The starting design is a nanobody that lies along a helical stretch of its target, a zinc-binding protein from Bacillota. Both the structures and the binding effects described here come from computation, not experiment.

Target: MSNCDCGCSSAPVLFFSCSGGSNVGQIANDVCRQLTMDGQGKLFCLAGVGGKIGSFVEKAKDGSKVIVIDGCNLHCARKILENADIPINTHIVLTDLGVAKNNNLINEQTVIHENKVKILQIIMENNK

Starting nanobody, numbered sequentially rather than by an antibody scheme: QVQLVESGGGLVQPGGSLRLSCAASRSILSRLVSGWYRQAPGKERESVASHLANGMILYADSVKGRFTISRDNAKNTVYLQMNSLKPEDTAVYYCTTFNVRRRKTSWGQGTQVTVSS

Here is the predicted structure of the unmutated complex.
Amino acid sequence: MSNCDCGCSSAPVLFFSCSGGSNVGQIANDVCRQLTMDGQGKLFCLAGVGGKIGSFVEKAKDGSKVIVIDGCNLHCARKILENADIPINTHIVLTDLGVAKNNNLINEQTVIHENKVKILQIIMENNK
Amino acid sequence: QVQLVESGGGLVQPGGSLRLSCAASRSILSRLVSGWYRQAPGKERESVASHLANGMILYADSVKGRFTISRDNAKNTVYLQMNSLKPEDTAVYYCTTFNVRRRKTSWGQGTQVTVSS
């Protein structure tokens, strides 16, 4: 009579975010930080992957579910992971969700919250 | 595209309560993010409460503990119970749905909530 709750996961979830010099990059990072604090996965070091630090690259390849959130269509975070041959399970681009890109680096919580909701729903749809 | 119709807005004293309702034209709320946005005069719209398809609920910090979102899929209706209302809650409240696959948000026409003595 063992009954595993639906929260059982066989693979860790890793988040990688753009954190560049635009609102959308900062929103991506802010959302990933909040999802980490909510227990939805772990924000991992994109710079460590970009610098090809072996322990980061190995952890990202070792059966983890990799979720990449870019701010815009330059796909900086995605390209860093691809350059390290890391498979990507879900890729989300904030401008594809309708967020207008600008140079304001400090985003209001309302904007972060709105995008967190959309990102979470996309992640859950892909995990079916 | 789903049509959304809000009701339940009005004038209420600080500390009071209101219940907003949002009727959806189609029986698809179980597959969509349902939620409430508000827009106060001179401010941008902000997400207030969201009900994800899997039942997870997210609130803006400004309303946690005071507002409760719920969904009745059989009636195609989303509710927002607003308690302990404050003057800063004064806004037009919009019911919304977000279709993940189409990346589209649908909006209702809005219902006015005014909190003043």

The binder's framework residues Glu46 and Tyr37 meet target Thr110 and Glu114, respectively. CDR2 covers target Val117, Leu120 and Met124, while CDR3 reaches Leu97, Lys118, Ile122 and Glu125. All three CDRs converge on target Gln121.

## Round 1: N54Y

Asn54 in CDR2 rests against target Met124. Next to the starting design, the N54Y variant is predicted to bind worse. It has no reliable pose, so we can only guess that the ring is hard to accommodate.

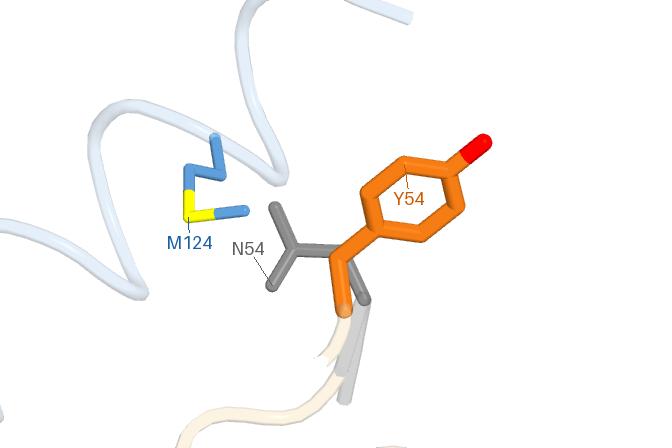
N54Y near target Met124, with the old side chain gray, the new one orange and target residues blue. Only one of the repeated predictions is pictured each time, with dashes for its possible hydrogen bonds; the discussion ignores those that don't recur across predictions.

## Round 2: L58F

Leu58 in CDR2 packs against target Val117. L58F registers as probably neutral for predicted affinity. The ring also reaches target His113, Lys116 and Leu120, and binder Leu52 picks up Val117, but the wider footprint brings no evident benefit. Leu58 stays.

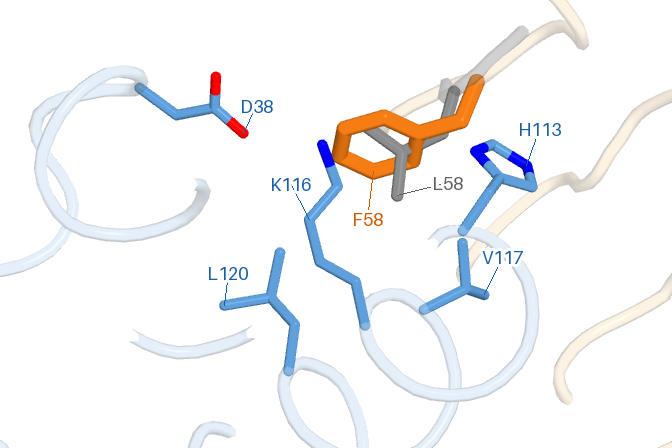
L58F with target His113, Lys116, Val117 and Leu120.

## Round 3: A53Q

Ala53 in CDR2 hydrogen-bonds through its backbone to target Gln121. A53Q leaves the nanobody a weaker binder in the prediction. The pose becomes uncertain; perhaps a long, flexible polar side chain unsettles that backbone contact.

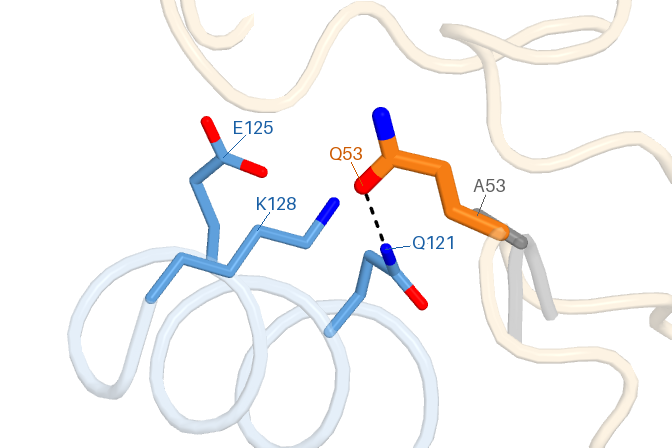
A53Q with target Gln121, Glu125 and Lys128.

## Round 4: A53H

Histidine now replaces the same alanine, whose backbone engages target Gln121. According to the structural model, A53H decreases binding. Again no dependable pose emerges, and a polar ring may fit here as poorly as glutamine.

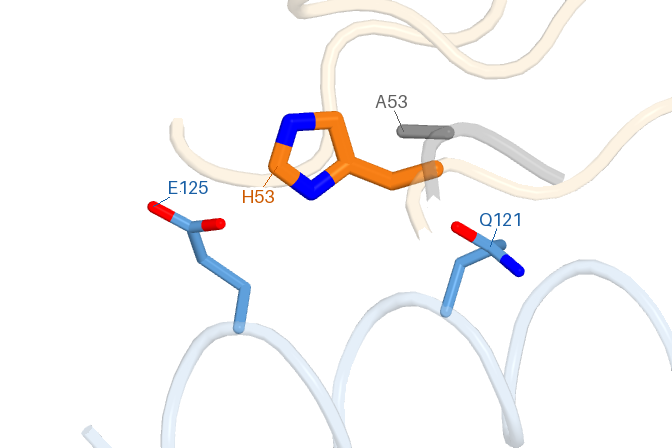
A53H with target Gln121 and Glu125.

## Round 5: L58N

This mutation puts an amide in place of the leucine on target Val117. Compared with the best design so far, still the original, L58N is predicted to bind far worse. The model cannot place it with confidence. Asparagine is close to leucine in size, which points to lost hydrophobicity as the cause.

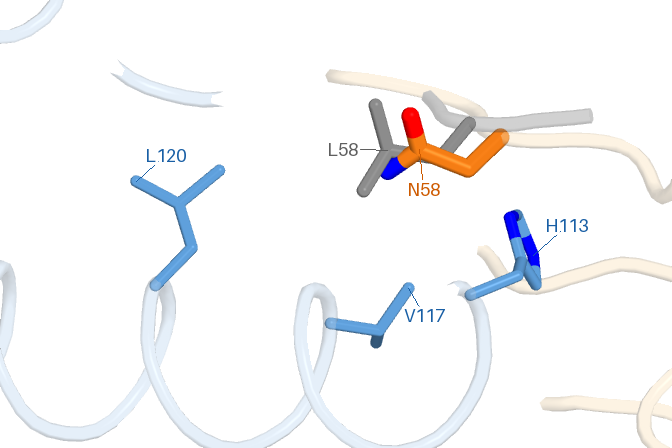
L58N with target His113, Val117 and Leu120.

## Round 6: L58R

Arginine brings a charge to where Leu58 meets target Val117. L58R comes back with a large predicted loss of affinity and no trustworthy pose. A positive charge is plausibly unwelcome on a nonpolar patch bordered by target Lys116.

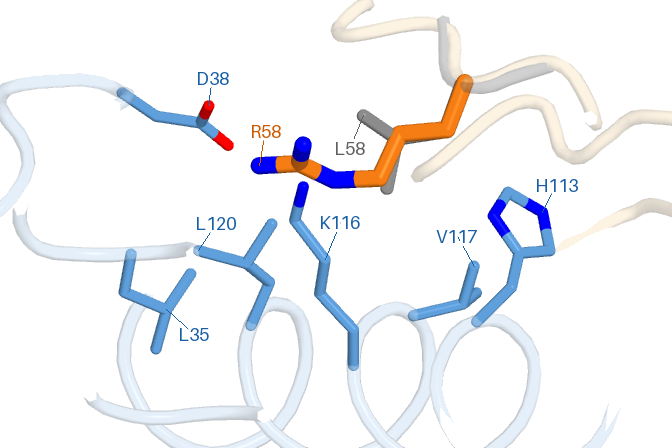
L58R laid onto the earlier design's pose, with target His113, Lys116, Val117 and Leu120.

## Round 7: L58M

Methionine offers a more flexible alternative to Leu58 against target Val117. L58M leaves the nanobody about as good a binder, by prediction. It touches target His113 and Lys116 as well as Val117. Position 58 seems to need hydrophobicity more than a particular shape, and leucine remains.

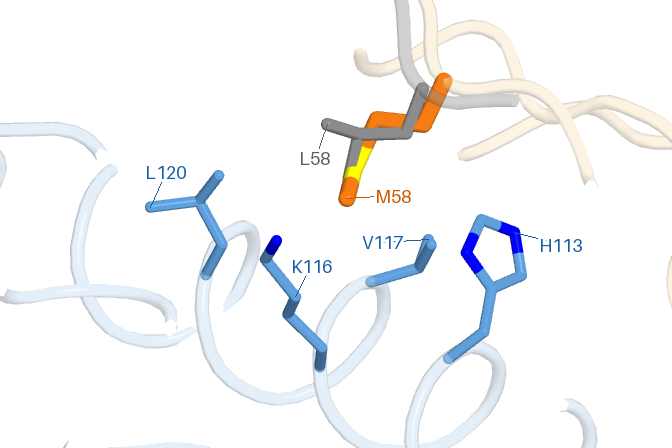
L58M with target His113, Lys116, Val117 and Leu120.

## Round 8: F98Y

Phe98 in CDR3 lies against target Lys118. In the model, F98Y leaves binding essentially unaffected. Tyrosine makes the same contact, so its hydroxyl appears to add nothing, and the mutation is not kept.

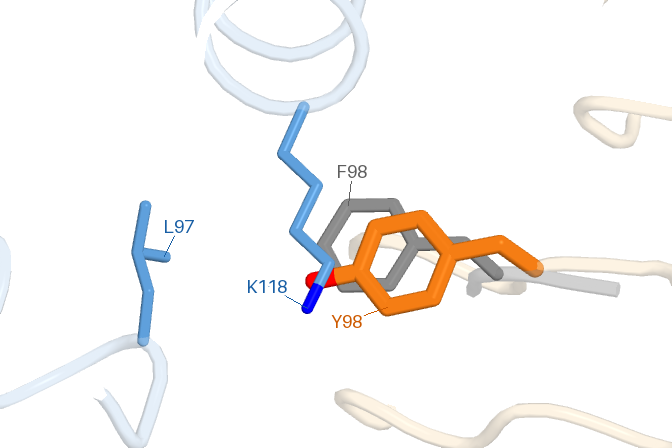
F98Y with target Leu97 and Lys118.

## Round 9: T105W

Thr105 in CDR3 only grazes target Lys118. Beside the best design so far, the T105W variant is expected to bind about equally well. Tryptophan merely brushes target Glu114, suggesting that this position is too peripheral to use the bulk. Binder Leu58 gains target Lys116 while binder Leu52 loses Met124. Threonine stays.

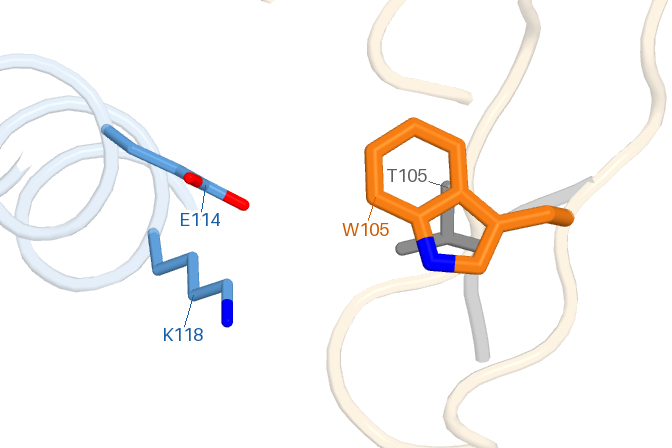
T105W with target Glu114 and Lys118.

## Round 10: F98W

Here a larger aromatic replaces Phe98 on target Lys118. F98W shows a predicted gain in affinity and is carried forward. The indole keeps Lys118 and extends to target Gln121 and Ile122, probably covering surface on the next helical turn that a single ring cannot reach.

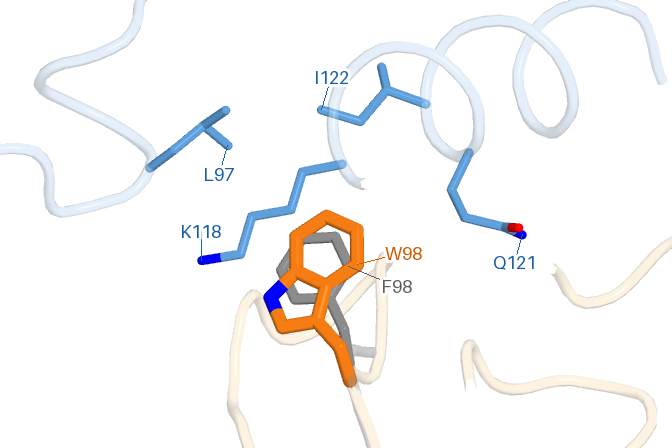
F98W with target Leu97, Lys118, Gln121 and Ile122.

## Round 11: A53I

On the Trp98 design, isoleucine replaces Ala53, the backbone partner of target Gln121. A53I makes the nanobody a stronger binder in the prediction, and it joins F98W. The hydrogen bond survives, and the side chain now packs against Gln121 too. Branching close to the backbone may provide a fit that glutamine and histidine could not, though they were tried with Phe98.

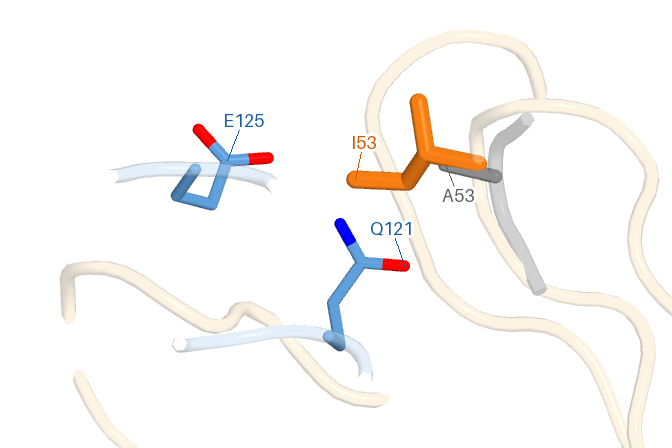
A53I with target Gln121 and Glu125.

## Round 12: V100T

Val100 in CDR3 contacts target Gln121, Ile122 and Glu125. According to the model, V100T decreases binding. Threonine holds the two polar residues but loses Ile122. Since the shapes are so similar, the likely cost is trading a methyl for a hydroxyl beside a hydrophobic partner.

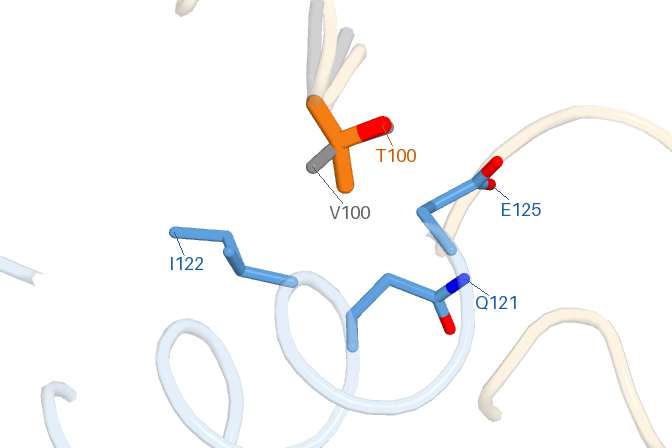
V100T with target Gln121, Ile122 and Glu125.

## Round 13: R101Q

Arg101 in CDR3 forms a salt bridge with target Glu125. Against the best design so far, R101Q is predicted to bind about as well. Glutamine hydrogen-bonds to the same glutamate, so a neutral polar partner seems sufficient. Arginine is retained.

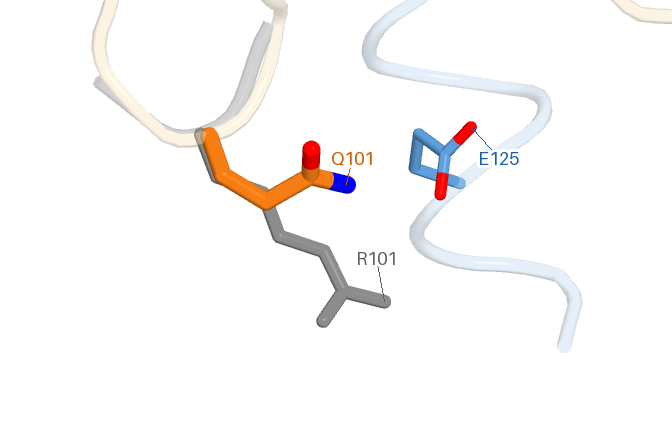
R101Q with target Glu125.

## Round 14: N54R

Arginine replaces Asn54, which sits on target Met124. N54R registers as a predicted loss of affinity. The new side chain leaves Met124 and just skims target Lys128, a like charge. Binder Leu52 also loses Met124, although binder Met56 gains target Leu120. Together with tyrosine, this suggests that large residues at 54 disturb the loop's seating.

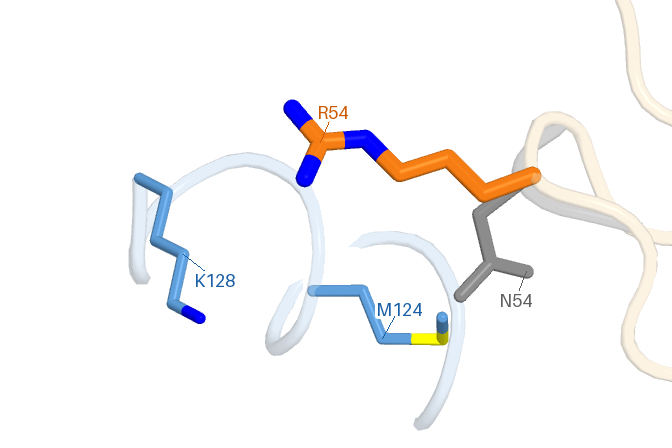
N54R with target Met124 and Lys128.

## Round 15: W98Y

Trp98 spans target Lys118, Gln121 and Ile122. W98Y leaves the nanobody a weaker binder, as modelled. Tyrosine keeps only Lys118, and the salt bridge from binder Arg101 to target Glu125 disappears. Tyrosine earlier matched phenylalanine, so both results support the idea that the indole's reach is what matters.

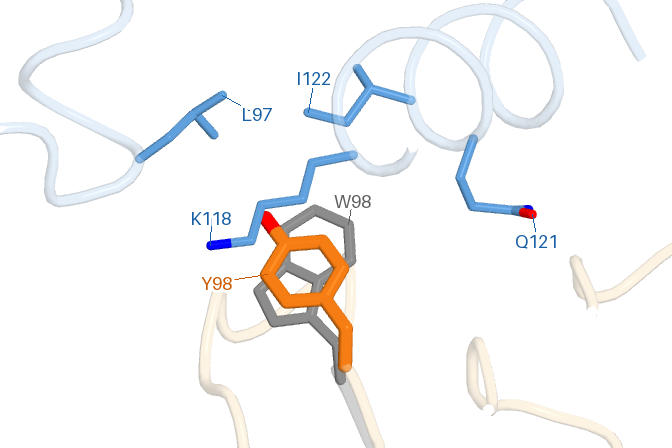
W98Y with target Leu97, Lys118, Gln121 and Ile122.

## Round 16: I53T

Ile53 meets target Gln121 through both packing and a backbone hydrogen bond. The model has I53T leaving binding roughly unchanged. Threonine preserves both interactions and adds a side-chain hydrogen bond to Gln121. Both residues are beta-branched, so shape probably counts for more than polarity here. Isoleucine stays.

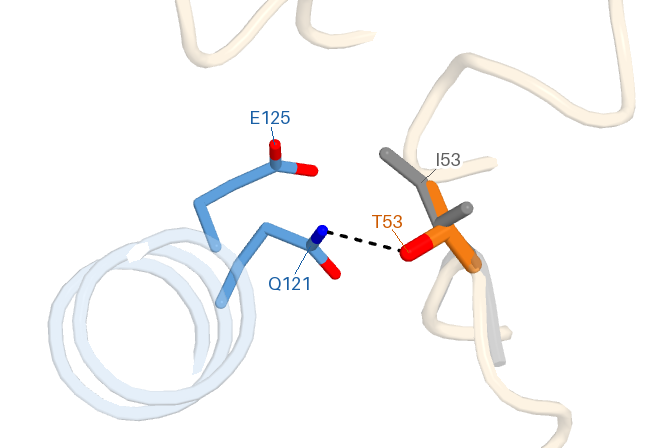
I53T with target Gln121 and Glu125.

## Round 17: S50Y

Ser50 in CDR2 touches target Val117. Next to the best design so far, the S50Y variant is predicted to bind better, and it is adopted. The ring spans target His113, Glu114 and Val117, probably filling space that serine left open.

Its neighbours adjust as well. Binder Ser47 gains a backbone hydrogen bond to target Thr110, binder Leu52 reaches Val117, and binder Leu58 reaches His113. Meanwhile binder Glu46 loses Thr110, and binder Tyr37 stops packing against Glu114 but keeps its hydrogen bond. The gain may belong partly to this reseating.

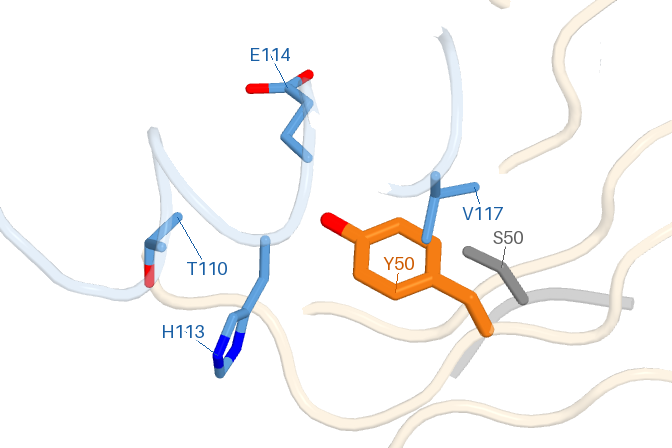
S50Y with target Thr110, His113, Glu114 and Val117.

## Round 18: M56S

Met56 in CDR2 leans on target Met124. M56S comes out about neutral for predicted affinity. Serine scarcely reaches Met124, so that contact appears dispensable, perhaps because binder Leu52 and Asn54 also cover it. The mutation is not kept.

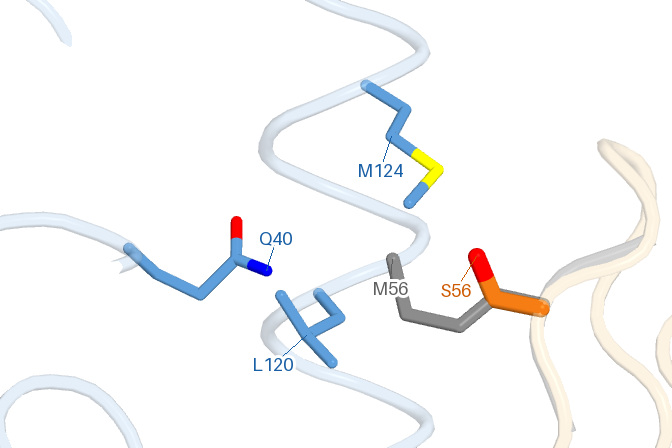
M56S with target Gln40, Leu120 and Met124.

## What this target wants

The best design overall carries S50Y+A53I+F98W. It has a confidently modelled interface and is predicted to bind far better than the start.

Final nanobody: QVQLVESGGGLVQPGGSLRLSCAASRSILSRLVSGWYRQAPGKERESVAYHLINGMILYADSVKGRFTISRDNAKNTVYLQMNSLKPEDTAVYYCTTWNVRRRKTSWGQGTQVTVSS

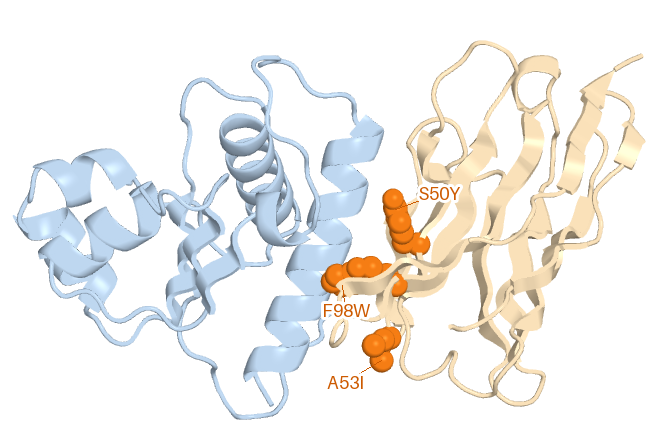
The final complex, with the target pale blue, the binder pale orange and the side chains that differ from the start as orange spheres.

The predictions favor close packing along the target helix from His113 to Glu125, centred on Val117 and Gln121. On the binder, that means tyrosine at 50 over target His113, Glu114 and Val117, and tryptophan at 98 across target Lys118, Gln121 and Ile122. Position 53 does best with a beta-branched residue, isoleucine or threonine, with its backbone bonded to target Gln121.

Binder position 58 should stay hydrophobic against target Val117, with leucine, methionine and phenylalanine all serving, and valine at 100 preserves the contact with target Ile122. The binder's 56, 101 and 105 each tolerate the one substitution tried.

The predictions argue against asparagine or arginine at binder position 58 above all, and also against glutamine or histidine at 53, tyrosine or arginine at 54, threonine at 100, and shrinking the indole at 98. Extra contacts alone do not guarantee stronger predicted binding, as phenylalanine at 58 and threonine at 53 show.